# Designing a minibinder against a TIGR03089 family protein

The target is a TIGR03089 family protein from Arachnia propionica, or possibly one domain of it: MLFSDALSWLPAAHPLFVHYDEDAGTRIELSAVTFRNWVDKTANLLDDLGVGEGDDVQLDLITTHPGHWATWVWVAAIWQRAAVVTADRGVPTVMAAGSRPPTPGAIICSMHPLNLPVAEPPEDTTDFAEVLAQPDLHLAEPVGLTSPAWATPAATLDHGQIAATAARTTAGVAHQPPGDWAGISQLLVAPVLGGGTTVSVTGGDGSTLERILSQERGELLHLP

The starting design is a minibinder of 63 residues: MSIKKMRAEDKDGEKYYRMEIFEKDDKGKDQKALVLDFREDLVSEEELEELLERFKLLAKEFR

The two are predicted to dock like this:
């Protein structure tokens, strides 16, 4: 089973992602159809930039914002282009506004829960907020089970390996999500393959997580 | 798509604004597409208006 097939099969109203940012005081929840719409628009942006089969894309958001819905949108969109997610190489670089000096051609993300525009965008960059102008539909480019999906200097994982090694969960829960493959596998791949929901929490402490899980159990777990 | 906004309070007494986008399912019933909660004490009136306008834009652009 390919990740893109599993994502496409989720019911439209399925609550896929919940992210709490305790420092900002926000909670955002996306259904599967909303997540897929962001993914399709983002994949169309990548297509306009010439990203295709086997290309490495540097996604800084994995390390800087591993709990944010936009990070997972970018992962899924890069895979829909048959491209490879990295945290250390490739073009374009996809990065949070203000995280570091931008490279030419970088895509700058405000990381606002509604993807507000960047206030003072650097020259020679693309604001991720512009993605709303992209078409709603992008059909996933073909990938095989041996097509590369994630790469580090030490190793490459293919689409078969990401599916075979991920748990299939009905709830993905993380406090202070890890900024590496474990985060991608636990918070994106496993719930999508298992038809589950991810609840990620950035900030706060252990009492924060317990409170949030109690609250989400009352709202999400009452769903049929 | 339709939009619903309200003020709410969690069980710890924390006050927040909630904005919801709904879309119709195959049977014509409203289903949540996007929900944003944000703490009332962390947003100014000007920021609230900006968020509402952004929320309307998202509801328009999600098809």
């Amino acid at each position: 089973m390919l990740f893109s097939d599993a994502l496409s099969w989720l019911p439209a109203a399925h609550p896929l992602f919940v992210h709490y940012d305790e420092d900002a005081g926000t909670r955002i929840e996306l259904s599967a159809v909303t997540f897929r719409n962001w993914v399709d628009k983002t994949a169309n942006l990548l297509d306009d930039l010439g990203v295709g089969e086997g290309d490495d894309v540097q996604l800084d958001l994995i390390t800087t914002h591993p709990g944010h819905w936009a990070t997972w949108v970018w992962v899924a969109a890069i895979w829909q282009r048959a491209a490879v997610v990295t945290a250390d190489r490739g073009v374009p670089t996809v990065m949070a506004a203000g995280s570091r000096p931008p490279t030419p051609g970088a895509i700058i993300c405000s990381m606002h829960p509604l993807n507000l525009p960047v206030a003072e965008p650097p020259e020679d960059t693309t604001d991720f907020a512009e993605v709303l102008a992209q078409p709603d539909l992008h059909l996933a480019e073909p990938v095989g089970l041996t097509s590369p999906a994630w790469a580090t200097p030490a190793a490459t994982l293919d689409h078969g390996q990401i599916a075979a090694t991920a748990a299939r969960t009905t709830a993905g829960v993380a406090h202070q999500p890890p900024g590496d493959w474990a985060g991608i596998s636990q918070l994106l791949v496993a719930p999508v393959l298992g038809g589950g929901t991810t609840v990620s929490v950035t900030g706060g402490d252990g009492s924060t997580l317990e409170r949030i899980l109690s609250q989400e159990r009352g709202e999400l777990l009452h769903l049929p | 798509m339709s939009i619903k906004k309200m003020r709410a309070e969690d069980k710890d007494g924390e006050k927040y604004y909630r904005m919801e986008i709904f879309e119709k399912d195959d049977k014509g019933k409203d289903q949540k597409a996007l929900v944003l909660d944000f703490r009332e004490d962390l947003v100014s009136e000007e920021e609230l208006e900006e968020l509402l306008e952004r929320f309307k834009l998202l509801a328009k652009e999600f098809r």

The site centres on an exposed target strand, running from Gly25 to Ser31. The binder lays its third strand alongside it, with binder Ala33, Val35, Asp37 and Arg39 forming backbone hydrogen bonds to target Ser31, Glu29, Arg27 and Gly25, respectively. Next to this pairing, the binder's helix and tail cover a largely nonpolar surface that includes target Trp38, Leu114, Leu116 and Leu132.

Nothing here has been tested at the bench: all structures and all effects on binding are a model's predictions. Each design is made from the best design so far and compared with it.

Design 1. Glu23Leu + Leu36Ile is predicted to impair binding. Binder position 23, on the second strand, only grazes the target with either side chain. On the third strand, binder Leu36 rests against target Pro113 and Leu114, whereas isoleucine, which branches closer to the backbone, meets target Ile28 and Leu114. Some packing appears elsewhere, but binder Asp37 loses its salt bridge to target Arg27, and binder Arg54 lets go of target Leu114. These losses may explain the result, though neither mutation can be blamed alone. Both are dropped.

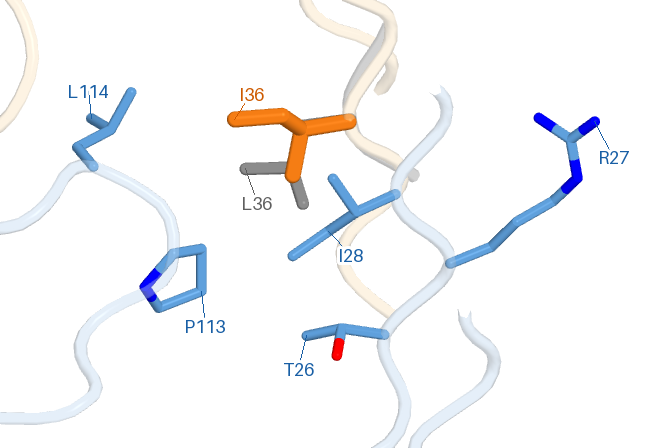
Binder mutation Leu36Ile near target Ile28, Pro113 and Leu114, with the old side chain in gray, the new one in orange and target residues in blue. Dashes in these pictures mark polar contacts in a single prediction; the text goes by what most predictions agree on, which may be fewer bonds.

Design 2. With Leu42Phe + Glu61Asp, computed binding goes down sharply. In a binder loop, phenylalanine lies against target Asp23, Ala24 and Gly25, a stretch that Leu42 hardly reaches. On the helix, however, binder Glu61 gives up its contact with target Leu132, and the shorter aspartate sits near the like charge of target Asp136. Binder Leu57 also leaves target Leu132, and binder Phe62 leaves target Trp38. Repulsion and lost packing plausibly outweigh the new loop contacts, and the pair is discarded.

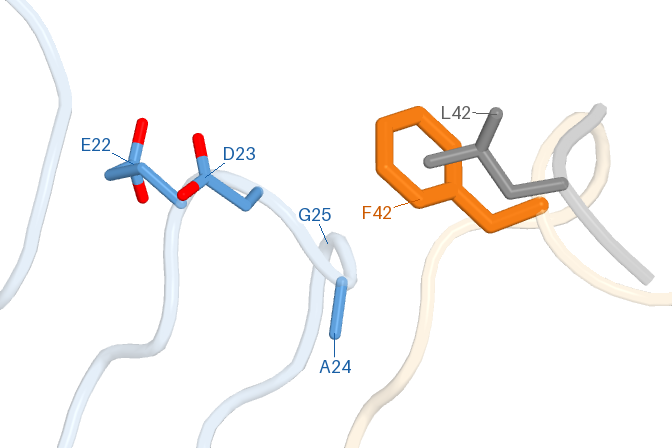
Binder mutation Leu42Phe with target Glu22, Asp23, Ala24 and Gly25.

Design 3. Arg18Trp underperforms in silico by a wide margin. Binder Arg18, on the second strand, lies close to target Arg27, so removing its positive charge might seem attractive. With tryptophan there, however, the model cannot place the binder with confidence, which leaves no reliable contacts to explain the loss. Arginine stays.

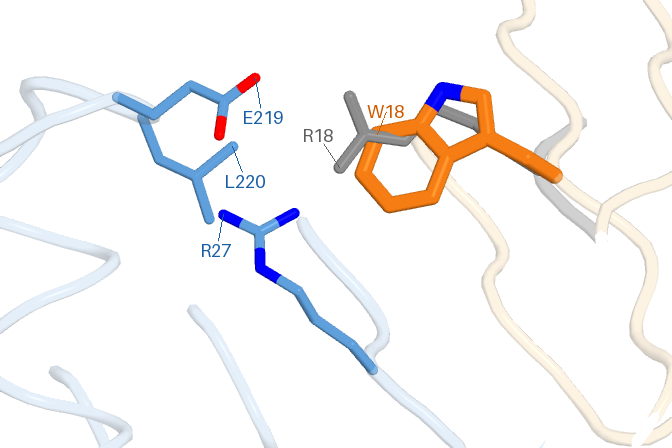
Binder mutation Arg18Trp with target Arg27, Glu219 and Leu220.

Design 4. Phe62Met leaves computed binding about the same. In the binder's tail, Phe62 sits against target Thr34, Asn37 and Trp38. Methionine retains the contacts with target Thr34 and Trp38, and binder Arg63 gains a backbone hydrogen bond to target Asp136. A flexible nonpolar side chain can apparently stand in for the ring, but it offers no clear gain and is not adopted.

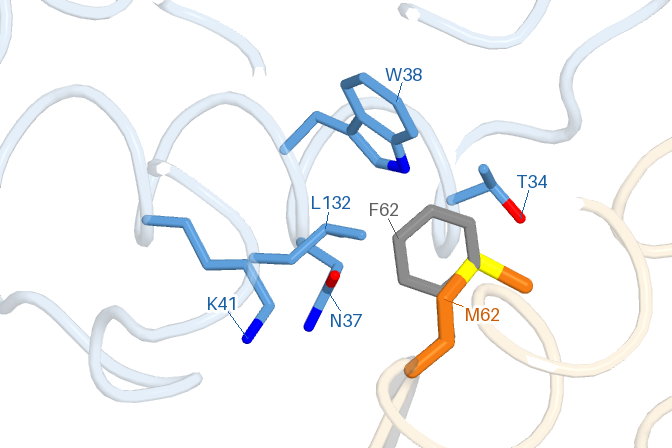
Binder mutation Phe62Met beside target Thr34, Asn37 and Trp38.

Design 5. Glu61Lys is predicted to be very harmful. Binder Glu61 leans on target Leu132, while lysine finds no lasting partner. Farther along the helix, binder Arg54 loses both its hydrogen bond and its packing with target Leu114, and on the third strand binder Gln31 parts from target Ala13. The charge reversal may disturb how the helix sits, at a cost that new contacts with target Gly25 and Thr26 do not repay. The starting sequence remains the best design so far.

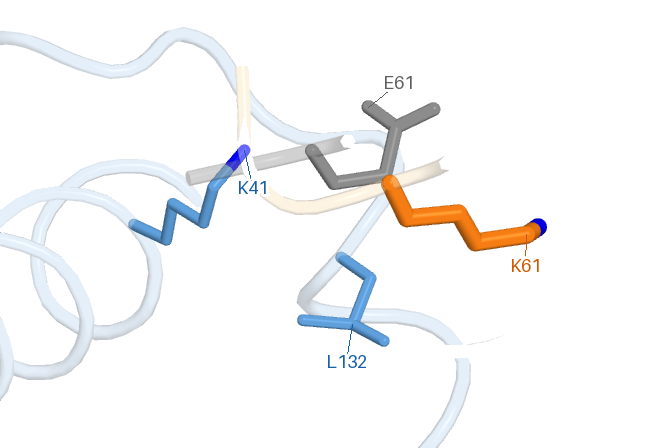
Binder mutation Glu61Lys with target Lys41 and Leu132.

Design 6. Lys11Tyr + Arg39Met is predicted to impair binding severely. In a binder loop, tyrosine settles against target Ser214, which Lys11 only brushes. At binder position 39, methionine preserves arginine's backbone pairing and packing with target Gly25. Meanwhile, binder Leu34 trades target Ile28 for target Thr34. These modest shifts do not explain so large a decline, and neither mutation is kept.

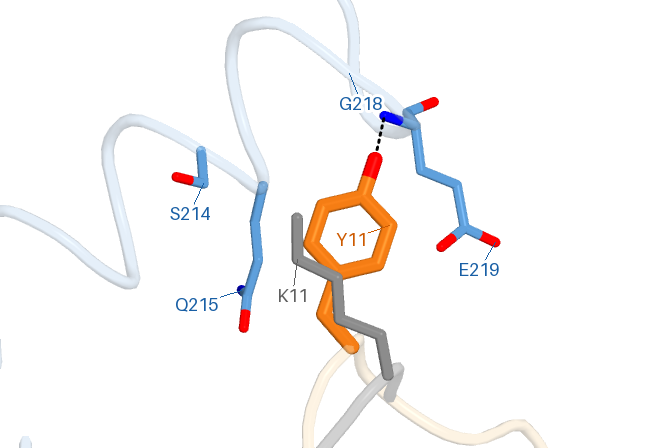
Binder mutation Lys11Tyr near target Ser214, Gln215, Gly218 and Glu219.

Design 7. Phe38Ile is predicted to improve binding. Binder Phe38 lies within the paired strand but makes only glancing contact with target Gly25 and Thr26. Isoleucine fits against target Thr26. Side chains branched at the beta carbon generally favor strands, so it may both support the backbone pairing and suit the space better than the larger ring. This becomes the best design so far, and Ile38 is carried forward.

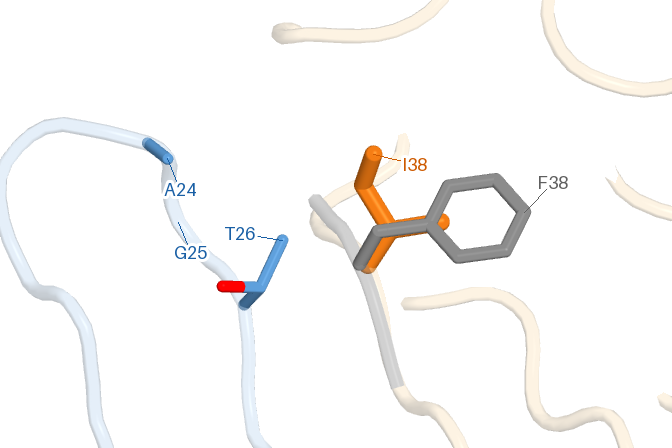
Binder mutation Phe38Ile beside target Ala24, Gly25 and Thr26.

Design 8. Val35Ile + Phe62Leu is predicted to be harmless, with no clear benefit. Like valine, binder Ile35 pairs with the backbone of target Glu29 and rests against that residue. Binder Leu62 keeps the ring's contacts with target Trp38, Lys41 and Leu132 but gives up those with Thr34 and Asn37, while binder Arg63 adds a backbone hydrogen bond to target Asn37. As with methionine, a nonpolar side chain that still reaches target Trp38 seems sufficient. The pair is not retained.

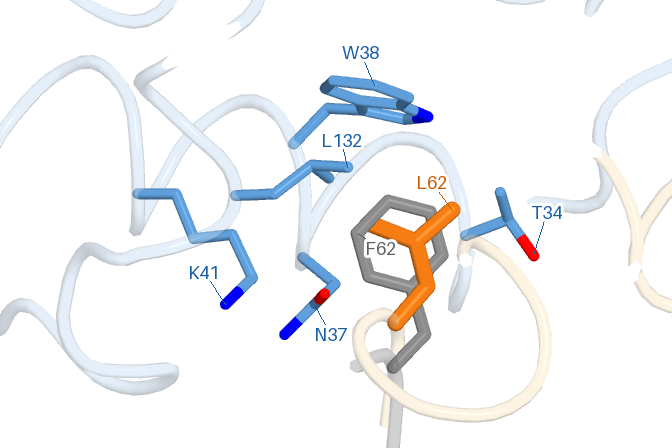
Binder mutation Phe62Leu with target Thr34, Asn37, Trp38, Lys41 and Leu132.

Design 9. After Arg63Asn, computed binding is essentially unchanged. The binder's last residue only skims target Asn37 and Asp136 as arginine, and target Asp136 as asparagine. With so little contact on either side of the swap, there is probably little to gain or lose. Arg63 stays in the binder.

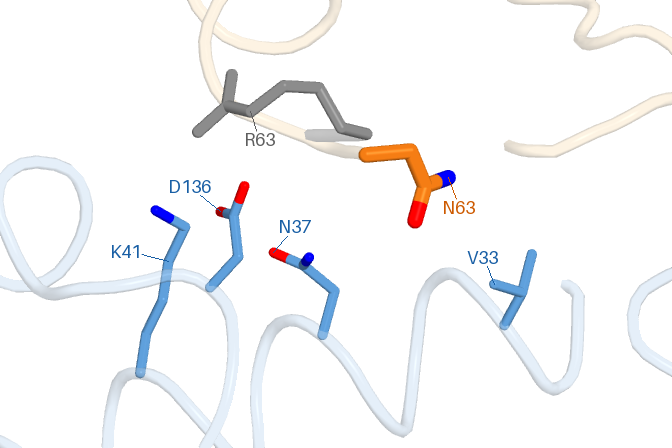
Binder mutation Arg63Asn near target Val33, Asn37, Lys41 and Asp136.

Design 10. Leu51Asp + Phe62Ile greatly underperforms in silico. On the helix, binder Leu51 touches target Leu114; aspartate instead hydrogen bonds to target His112 and lies against it and target Leu116. Binder Ile62 reaches only target Leu132 and Ala133, abandoning the target helix that carries Trp38. Binder Arg54 also loses its hold on target Leu114. Placing a charge beside a nonpolar patch could be costly, as could the displaced tail, but this design cannot separate the two. Both mutations are rejected.

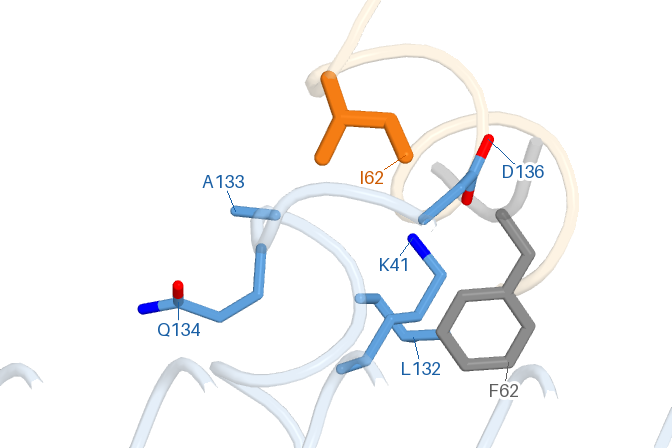
Binder mutation Phe62Ile, with the old binder laid onto the new pose, near target Lys41, Leu132, Ala133 and Asp136.

Design 11. With Leu51Tyr, computed binding goes up. Where binder Leu51 meets only target Leu114, tyrosine spreads across target His112, Pro113 and Leu114, and neighboring binder Glu50 comes to rest on target Leu116. Aromatic rings often pack well against histidine and proline, so broader coverage of this target loop is a likely reason. Tyr51 joins Ile38 in the best design so far.

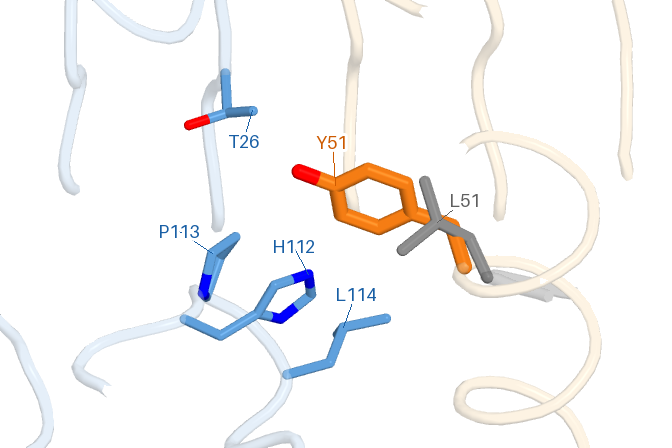
Binder mutation Leu51Tyr beside target His112, Pro113 and Leu114.

Design 12. Glu50Phe is predicted to be harmful. This position on the binder's helix contacts target Leu116 as either glutamate or phenylalanine, so the contacts do not account for the difference. A greasier partner for a target leucine is evidently no guarantee of a predicted gain, and glutamate is kept.

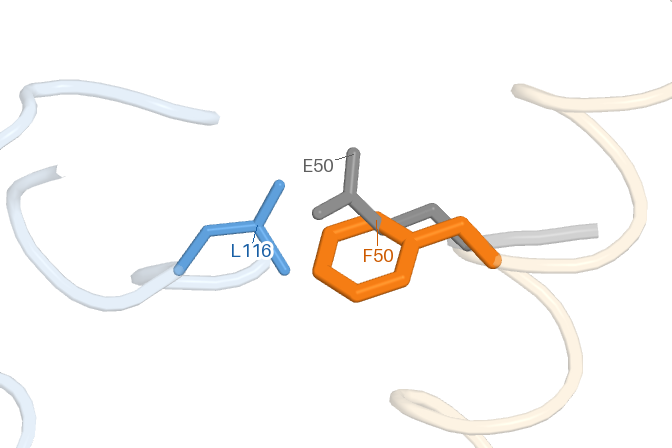
Binder mutation Glu50Phe with target Leu116.

Design 13. Glu61Ser performs about as well in silico as the best design so far. Serine maintains glutamate's contact with target Leu132, and on the first strand binder Asp10 gains packing and a hydrogen bond with target Gln215. A negative charge therefore seems unnecessary at binder position 61. The aspartate and lysine designs both lose this position's contact with target Leu132, which may signal a wider disturbance that serine avoids. The mutation is not carried forward.

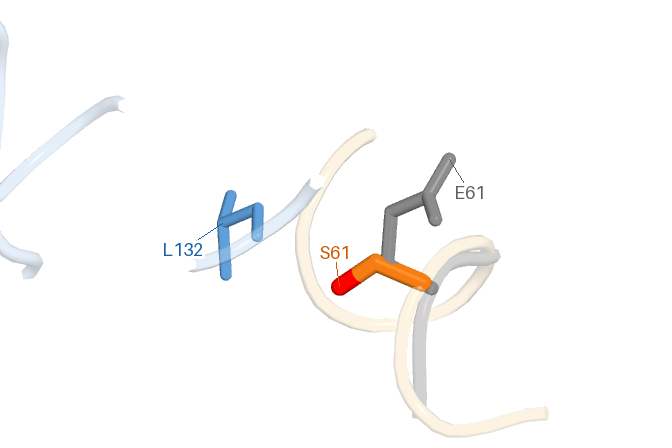
Binder mutation Glu61Ser with target Leu132.

Design 14. Gln31Phe + Phe55Met is predicted to be helpful. Near the start of the third strand, binder Gln31 touches only target Ala13, whereas phenylalanine covers target Ala12, Ala13 and Val33. On the helix, binder Met55 contacts target Leu114 as Phe55 does. Binder Arg63 also gains contact with target Val33, while binder Leu34 loses target Ile28. Burying the small nonpolar patch under a ring is a plausible benefit, but neither mutation is tested alone, so the credit belongs to the pair. Both enter the best design so far.

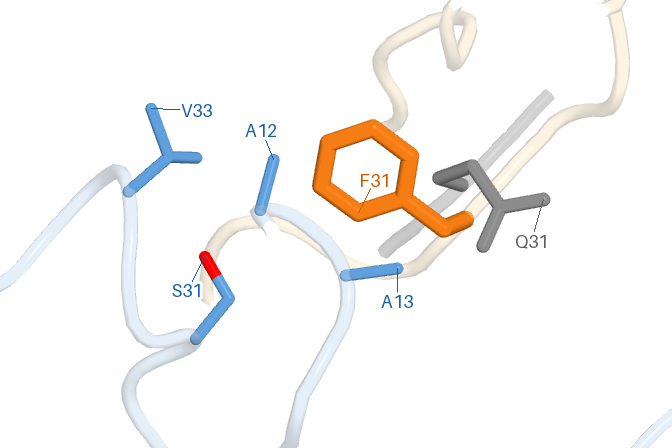
Binder mutation Gln31Phe near target Ala12, Ala13, Ser31 and Val33.

Design 15. Asp10His makes little difference to computed binding. Binder Asp10 hydrogen bonds to target Gln215; histidine lies against that residue and bonds to target Glu219 instead. One polar interaction seems to replace another of similar value, so aspartate remains.

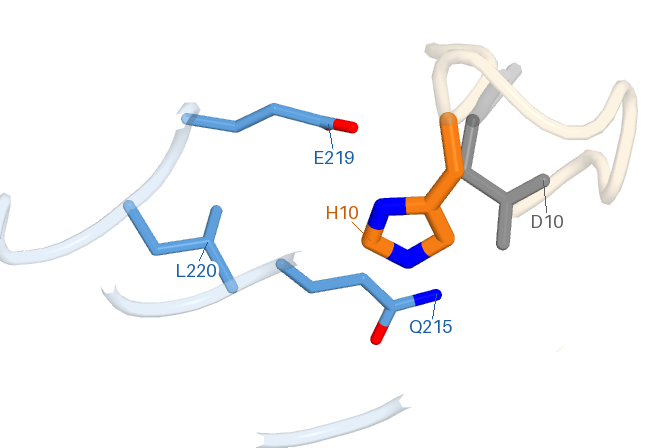
Binder mutation Asp10His with target Gln215, Glu219 and Leu220.

The best design overall is design 14, which carries Gln31Phe + Phe38Ile + Leu51Tyr + Phe55Met. It far outperforms the starting design in silico, and its interface is predicted with confidence.

Its sequence is: MSIKKMRAEDKDGEKYYRMEIFEKDDKGKDFKALVLDIREDLVSEEELEEYLERMKLLAKEFR

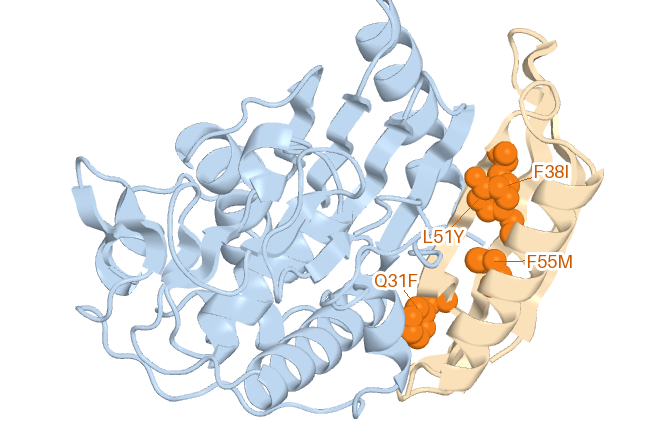
The whole final complex, with the target in pale blue, the binder in pale orange and the side chains that differ from the start as orange spheres.

The predictions favor a binder that pairs a strand with target Gly25 to Ser31 and surrounds that pairing with well-fitted nonpolar side chains. Binder positions 33, 35, 37 and 39 supply the backbone hydrogen bonds, and Asp37 adds a salt bridge to target Arg27. Between them, binder Leu34 meets target Leu30 and Trp38, binder Leu36 meets target Pro113 and Leu114, and isoleucine is preferred to phenylalanine at position 38. A ring at binder position 31, over target Ala12, Ala13 and Val33, is favored in combination with binder Met55.

On the helix, the predictions favor enclosing target Leu114 with binder Tyr51, Arg54, Met55 and Leu58, with an aromatic ring at 51 and an arginine at 54 that bonds to the target loop's backbone. Binder position 62 appears to need a nonpolar side chain that reaches target Trp38, as phenylalanine, methionine and leucine do. Position 61 accepts glutamate or serine, and positions 10 and 63 tolerate the polar replacements tried.

The predictions argue against tryptophan at binder position 18, phenylalanine at 50 and lysine at 61. More tentatively, since the evidence comes from paired mutations, they disfavor aspartate at binder position 51, an acidic side chain near target Asp136, and changes that pull the binder's tail off target Trp38.